Designing a minibinder for a GldM C-terminal domain protein

A surface that mixes acidic, basic and hydrophobic side chains poses a chemical problem: a binder must cover the greasy patches while finding partners for the charges it buries beside them. The target here presents such a surface. It is a gliding motility-associated protein GldM C-terminal domain-containing protein from Lachnoclostridium phytofermentans, possibly just one domain of it. All structures and changes in binding described here are computed, and none is measured.

Target sequence: MSDPLCCPQDPNRMSINRALIEDVDFRGNQGRVTVSYDVTQPNQIILRELLVLLVDERTIILDSSGRRIRMRDLQPGMLVNAIVSPIFTRSNPPQTTAFQITVVREIRNPTRIENILQVNVRNQTILTGNSRNPASQIRFVVNNNTEIFGPRGNRISLSQLRPGQTVRITHENFMTASIPPQTVAIRIQVLL

Starting design: MEERDRENLYDLLVYLYSVEEGLEGYKSGNPQYGKKPDNALLEAYRKRLERLRKKYGDDPEFREEYKLARKEIERLERKNRQ

Modelled complex:
Amino acid sequence: MSDPLCCPQDPNRMSINRALIEDVDFRGNQGRVTVSYDVTQPNQIILRELLVLLVDERTIILDSSGRRIRMRDLQPGMLVNAIVSPIFTRSNPPQTTAFQITVVREIRNPTRIENILQVNVRNQTILTGNSRNPASQIRFVVNNNTEIFGPRGNRISLSQLRPGQTVRITHENFMTASIPPQTVAIRIQVLL
Amino acid sequence: MEERDRENLYDLLVYLYSVEEGLEGYKSGNPQYGKKPDNALLEAYRKRLERLRKKYGDDPEFREEYKLARKEIERLERKNRQ
Repeated sequence: MSDPLCCPQDPNRMSINRALIEDVDFRGNQGRVTVSYDVTQPNQIILRELLVLLVDERTIILDSSGRRIRMRDLQPGMLVNAIVSPIFTRSNPPQTTAFQITVVREIRNPTRIENILQVNVRNQTILTGNSRNPASQIRFVVNNNTEIFGPRGNRISLSQLRPGQTVRITHENFMTASIPPQTVAIRIQVLL
Repeated sequence: MEERDRENLYDLLVYLYSVEEGLEGYKSGNPQYGKKPDNALLEAYRKRLERLRKKYGDDPEFREEYKLARKEIERLERKNRQ
């Protein structure tokens, strides 16, 4: 994995990673690129926030291969990494100068909606699917890196999950050939 | 549907639940939730959904998730105005 953005902490720059472009507005040689991104709150809740990236002719804009592209090549739905000024306006959404925007070419981990059948805290797994249809079942391994969120967005533990709950699970892009198939849970969100 | 677009659709439901948590915390006066969820974010999500609907309106998987997401956005917009 290349690390082209591995640089010392610069107090005049900050990184915004895996931001999703929600909207673009280009006028002449200037642009406003509205992105949404994750912000971890002091209580460990992850909230999505908006930020307007101010783009001009000096902004370095790269595709996923590191080639220069034009600001007008940025489109809603793209995932980007950005290097920005840490000085945000007090507007809503906040605005800041973007020094660099790089389109991310990432095969994101799969996400599925599942019904919990069993929770095994001792073995750190959950089984999902339909109890009457074994072919629908999947076992998810929960490890120390797995983030679990309750229906209101608060962090919870594996022991707080219950059979019968509907969850959204982001998992590794791999499943074993076992029955049921097994993979690693990255993020689990209880749904209402 | 394309994998990026599928991820963008599914993540939206997770973030809508986080919006509600922020609003409930803000209304309770809890200092850890010092920021009221913003209608600008909900409007961005509405735009994302409509963009995806134009591409995938006939896909059965999309239609089910769209109904859920649209309903939750509208509910949160009303709740946020109160």

The binder has 82 residues and meets the target through three helices and a loop. Each trial makes substitutions in the parent sequence, the best design so far, and is compared with it.

1. What happens with L13->V, Y17->I and E21->S? In helix 1, L13 has no steady contact and Y17 grazes target R152 and G153, while loop residue E21 rests on target I45. The variant ranks about level, so the parent sequence stays. I17 packs on target P151 and R152, and S21 hydrogen-bonds to the R152 backbone. These contacts may simply offset the one lost with I45.

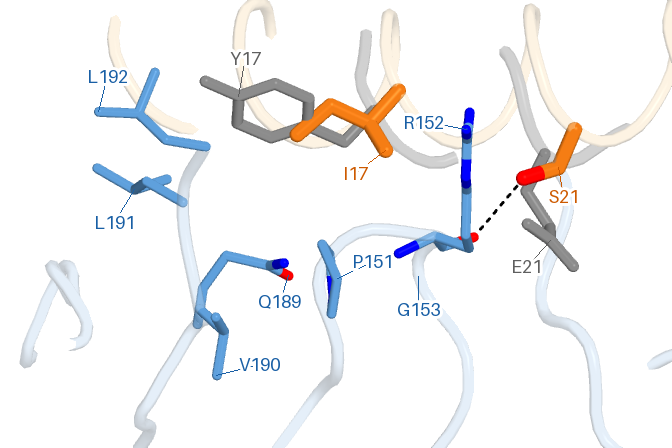
Y17->I and E21->S near target P151, R152 and G153, with old side chains gray, new ones orange and target residues blue. These views use one predicted model apiece and draw its polar contacts as dashes; the discussion ignores those that don't recur across predictions.

2. How do S18->N and R48->N fare? S18 in helix 1 hydrogen-bonds to the backbone of target I46. Binder R48 in helix 2 forms a salt bridge with target E22, though it also lies near the target's own R48. The result is a large predicted loss, and no reliable pose emerges. Asparagine cannot replace the salt bridge and may crowd the serine's site, so either substitution could be responsible.

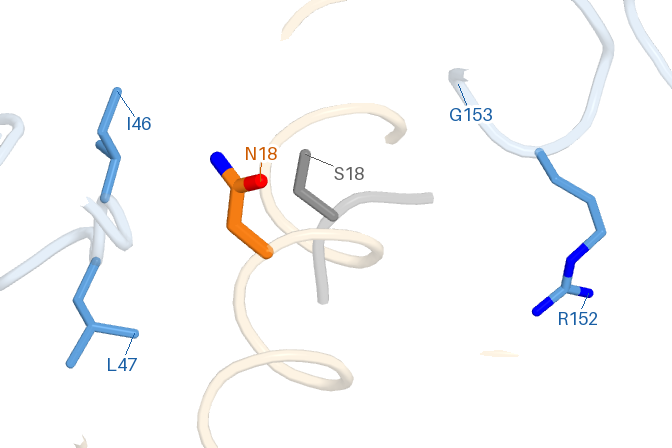
S18->N near target I46 and L47.

3. What follows from D11->T and R51->E? D11 in helix 1 pairs with the charge of target R108, and R51 in helix 2 lies against target P76. This variant ranks far lower and cannot be placed with confidence. Threonine gives up a salt bridge, while glutamate may bring negative charge too close to target E22 and D23.

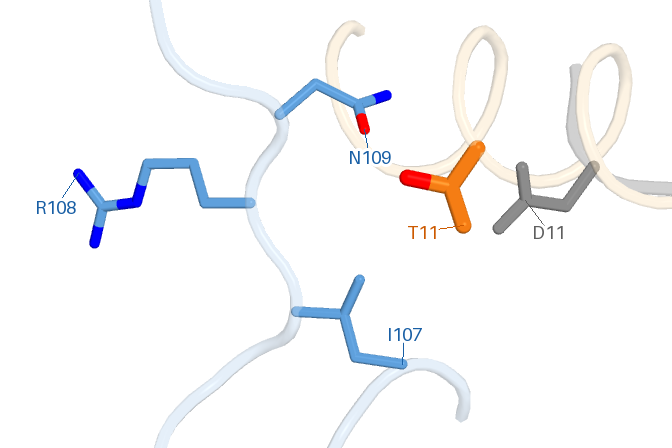
D11->T beside target I107, R108 and N109.

4. What is the effect of N8->Q and Y15->F in helix 1? N8 packs on target L20 and hydrogen-bonds to the G77 backbone. Y15 both packs on and hydrogen-bonds to target R48. Predicted binding is essentially unchanged, and neither substitution is kept. Q8 preserves the old contacts, and F15 keeps the packing without the hydrogen bond. Binder D11 and Y45 now make polar contacts with target R48, perhaps compensating, while binder E7 loses its salt bridge to target R108.

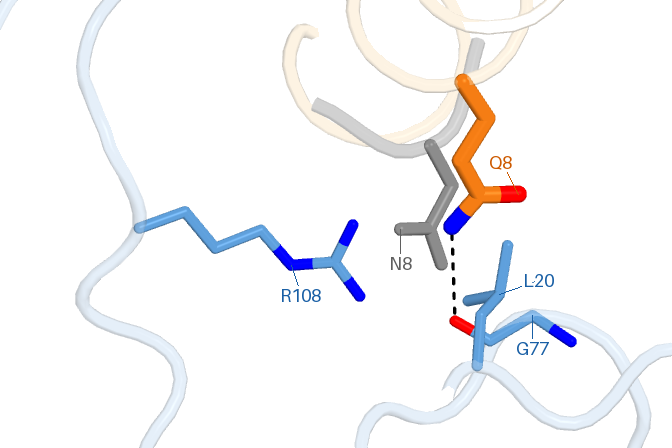
N8->Q with target L20, G77 and R108.

5. How does the binder respond to E20->W, A40->E and R48->I? Loop residue E20 brushes target R152, A40 in helix 2 brushes target L50 and P93, and binder R48 pairs with target E22. The set is predicted to impair binding. The binder adopts a different pose, with W20 on target R58 and no steady partner for E40 or I48. Losing the salt bridge may help release the original pose.

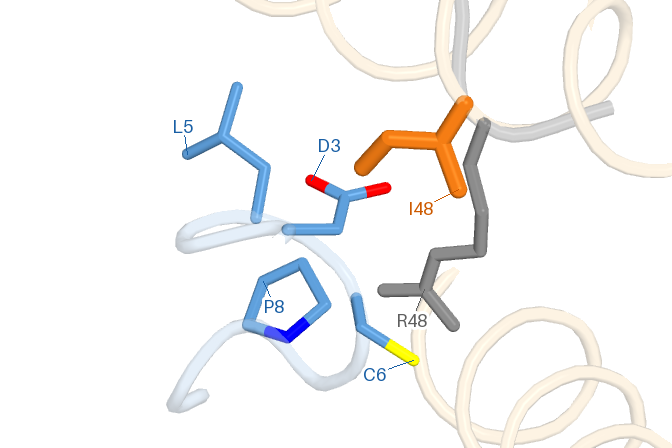
R48->I near target D3, L5, C6 and P8, with the old binder laid onto the new pose.

6. What do Q32->L, L41->N and A44->V do? Loop residue Q32 touches target N43. In helix 2, L41 packs on target R48 and L50, and A44 on target E22 and L50. Together they are predicted to diminish binding sharply, leaving no dependable pose. Polar asparagine plausibly suits the L50 patch poorly, and branched valine is less favorable in a helix than alanine, but the effects cannot be separated.

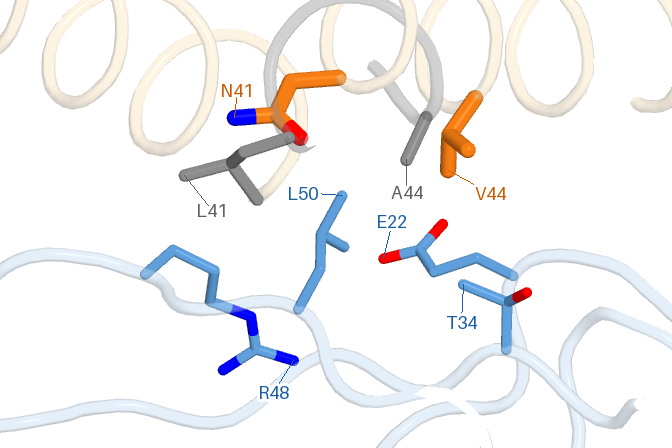
A44->V and L41->N facing target E22, R48 and L50.

7. Where do Y10->F, Y45->N and R48->D lead? Y10 in helix 1 packs on target T111 and R168, and its backbone hydrogen-bonds to R168. In helix 2, Y45 lightly touches target E22 and R48, and binder R48 bridges to E22. The design ranks much lower, with no trustworthy placement. Aspartate would turn attraction to E22 into repulsion. Every replacement of binder R48 has accompanied a predicted loss, though always alongside other substitutions.

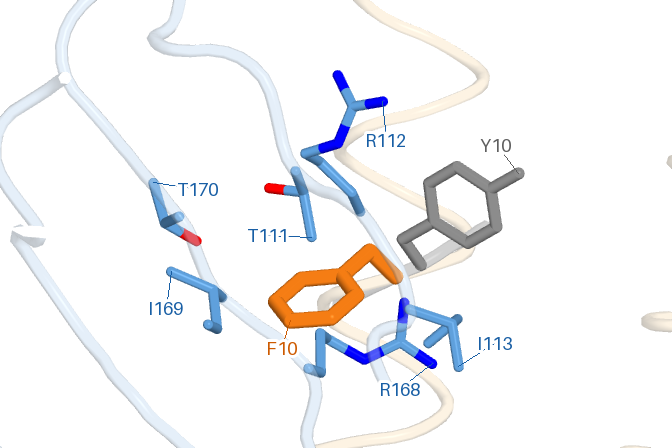
Y10->F near target T111 and R168, with the variant laid onto the earlier design's pose.

8. What comes of R4->E and E21->G? R4 in helix 1 packs on target L79 near the like charge of R108, and loop residue E21 lies on target I45. The outcome is a predicted loss. The binder docks differently, and neither new residue holds a steady contact. Relief of charge repulsion, if any, seems not to repay the lost packing or a more flexible loop.

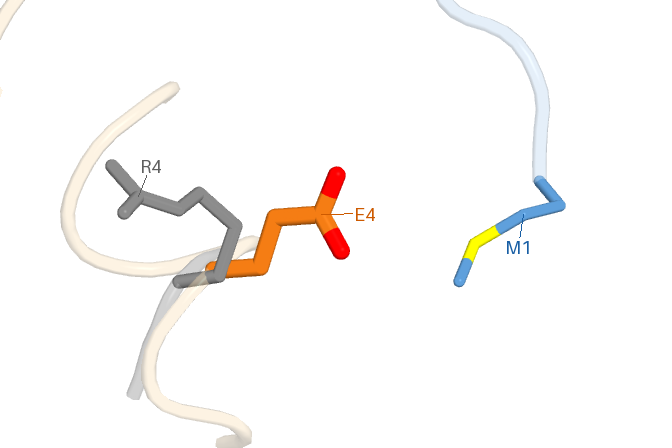
R4->E near target M1, with the old binder laid onto the new pose.

9. How do E7->N and Q32->V compare with the parent sequence? E7 in helix 1 packs on target R108 and forms a salt bridge with it, while loop residue Q32 touches target N43. The pair brings a large predicted gain and is carried forward. The pose shifts: N7 only skims R108, V32 packs on target Q41 and P42, and binder N8 trades packing on target L20 for G77. Giving up the salt bridge may let helix 1 settle more favorably, or valine may seat the loop better.

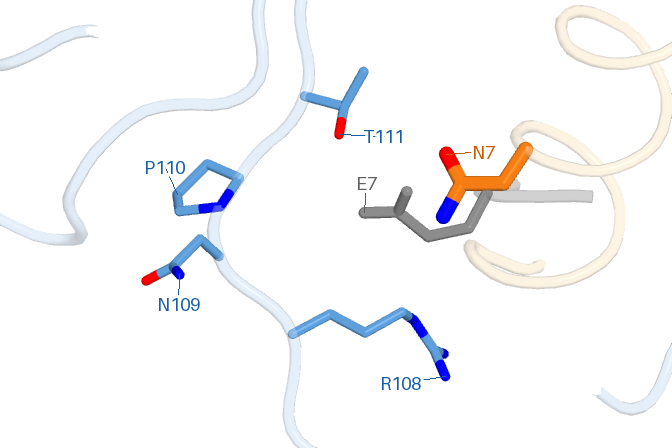
E7->N beside target R108, N109 and P110.

10. What about L13->V in helix 1 and L23->I in the loop? Neither leucine has a steady target contact. The ranking hardly moves, and the parent sequence is retained. The new residues make no lasting contact either, as might be expected of conservative substitutions away from the interface.

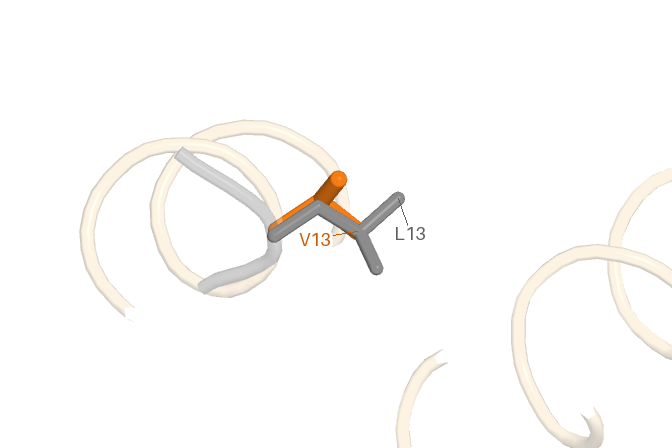
L13->V, with no target residue close enough to be drawn.

11. What results from L12->M, S28->R and N30->E? L12 in helix 1 and loop residues S28 and N30 all lack steady target contacts. The variant ranks lower. M12 and E30 find no partner, while R28 approaches target R152, a likely source of repulsion. The pose shifts, and although binder Y15 gains a hydrogen bond to target R48, binder N8 and R48 lose their packing on target G77 and L20, respectively.

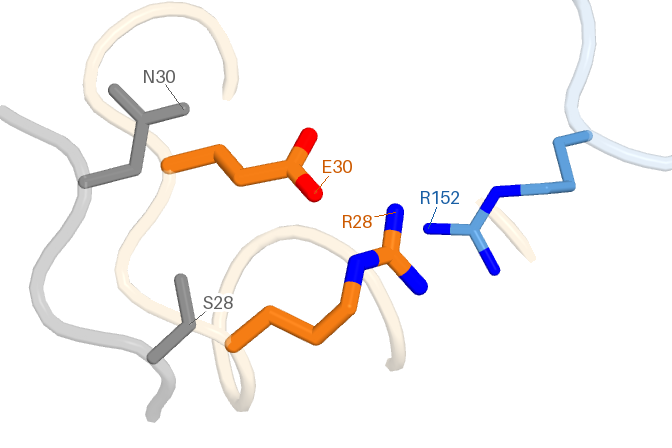
S28->R and N30->E near target R152.

12. How do the loop substitutions L23->I, K27->Y and G34->A turn out? None of the old residues touches the target steadily. The set is predicted to improve binding and becomes the parent sequence. The pose shifts, yet the new residues also lack steady contacts, so contacts do not explain the result. L23->I made no evident difference in trial 10, which hints that Y27 or A34 may favor a useful loop shape.

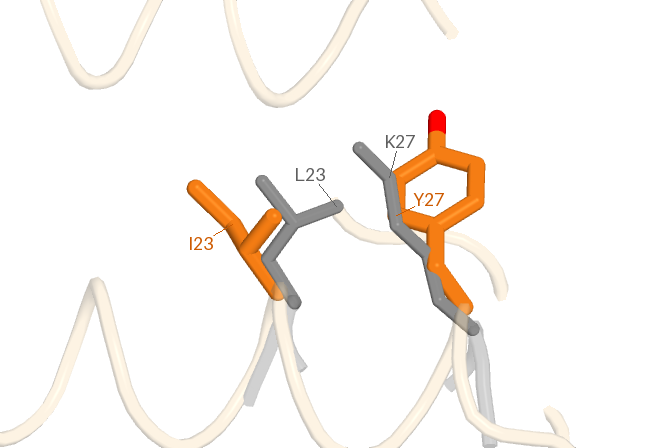
L23->I and K27->Y, with the old binder laid onto the new pose and no target residue close enough to be drawn.

13. What happens when helix 2 receives L41->R and A44->V? L41 covers target R48 and L50, and A44 sits against target E22 and L50. A large predicted loss follows. In a different pose, V44 retains both partners, but R41 keeps only L50. Arginine may be repelled by target R48. As in trial 6, a polar side chain replaces the leucine, but A44->V again clouds the attribution.

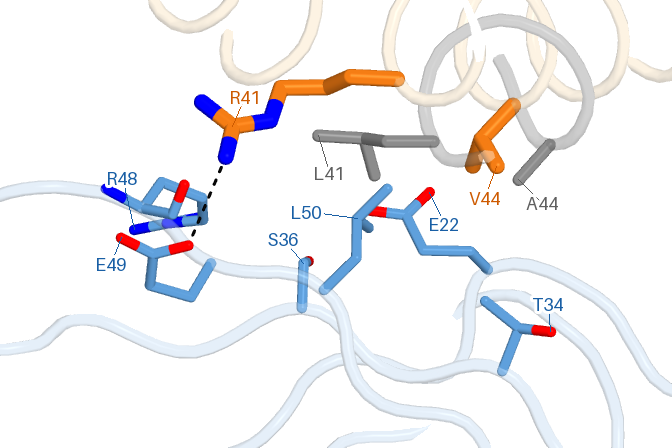
L41->R and A44->V opposite target E22, R48 and L50.

14. What is the effect of D11->Q and Y33->K? By now, D11 in helix 1 packs on target L20 and F174 and forms a salt bridge with target R48. Loop residue Y33 packs on target I45 and L47. The pair is predicted to boost binding and is kept. Q11 still packs on F174, while K33 only brushes target Q44, I45 and I46. As the pose shifts, binder N7 gains hydrogen bonds to target N109, E172 and the N173 backbone. This network may outweigh the contacts surrendered, though neither substitution can be credited alone.

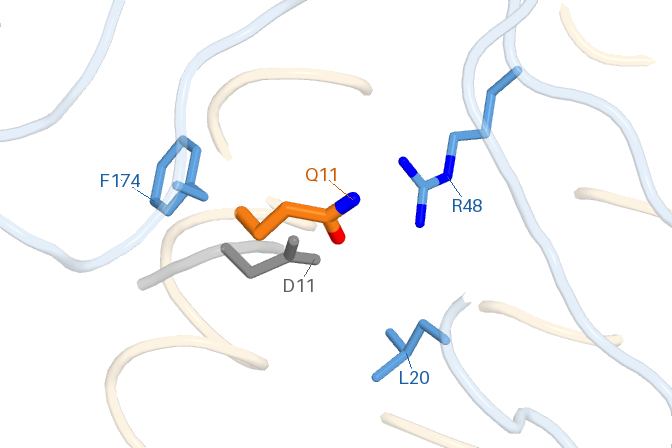
D11->Q among target L20, R48 and F174.

15. How do V14->T and E21->R fare? V14 in helix 1 packs on target F174, and loop residue E21 now has no steady partner. This design ranks below the parent sequence. T14 still meets F174, R21 makes no lasting contact, and binder N7 loses its hydrogen bond to target E172. Threonine resembles valine in shape, but its hydroxyl may suit the aromatic surface less well.

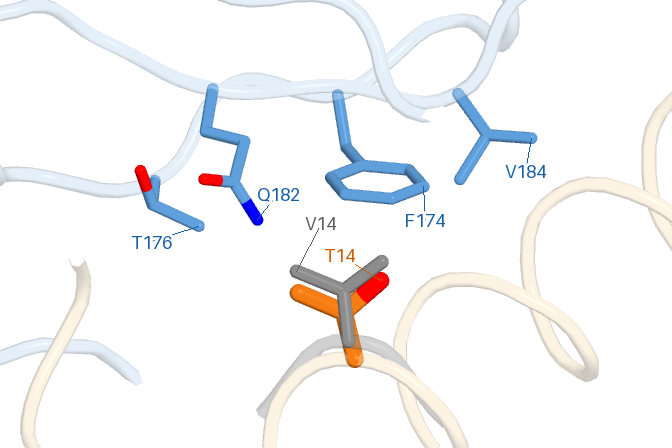
V14->T near target F174, T176, Q182 and V184.

16. What do G25->F and A44->V bring? Loop residue G25 has no steady target contact, and A44 in helix 2 packs on target E22 and L50. They are predicted to diminish binding. F25 finds no partner, and V44 keeps the alanine's contacts. Hydrogen bonds form around target R48, but binder Y10 loses its bond to target N145, and binder Y15 leaves target D38. Extra bulk at position 44 may nudge the helices, or the loop may need glycine's flexibility.

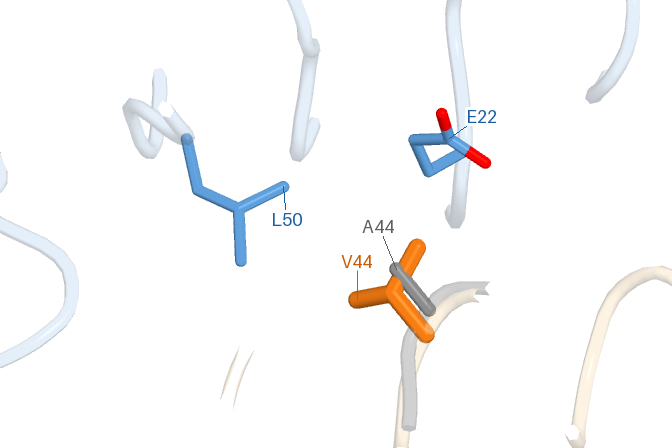
A44->V against target E22 and L50.

The best design overall comes from trial 14. It ranks far higher than the start, has a confidently predicted interface, and carries E7->N, D11->Q, L23->I, K27->Y, Q32->V, Y33->K and G34->A.

Final design: MEERDRNNLYQLLVYLYSVEEGIEGYYSGNPVKAKKPDNALLEAYRKRLERLRKKYGDDPEFREEYKLARKEIERLERKNRQ

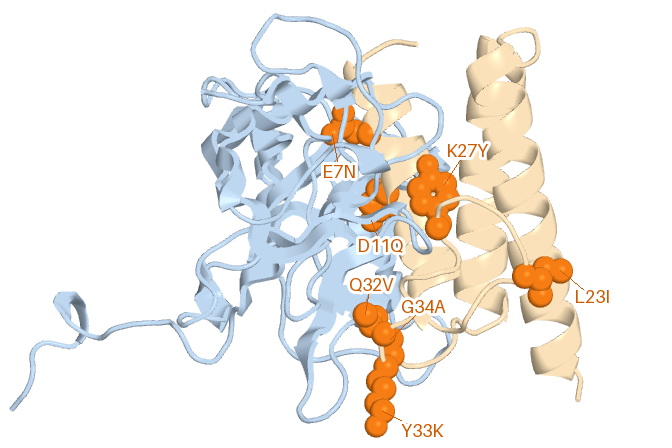
The whole final complex, with the target pale blue, the binder pale orange and side chains that differ from the start as orange spheres.

On helix 1, the predictions favor neutral amides at binder positions 7 and 11, with N7 hydrogen-bonding to target N109, E172 and N173, and Q11 joining hydrophobic V14 on target F174. In the final model, binder Y10 and Y15 combine ring packing with hydrogen bonds to target N145 and D38, respectively. Binder R6 pairs with target E172, and binder S18 hydrogen-bonds to target Q182. In the loop, nonpolar V32 covers target I45 and I46.

On helix 2, the predictions favor hydrophobic L41 and small A44 over target L50, with basic K47 and R48 facing target D23 and E22, and R51 reaching the E22 backbone. They disfavor replacing binder R48, adding polarity at positions 14 or 41, enlarging position 44, and placing like charges near target R152 or the acidic E22 and D23. Because the substitutions came in groups, each of these preferences remains an inference.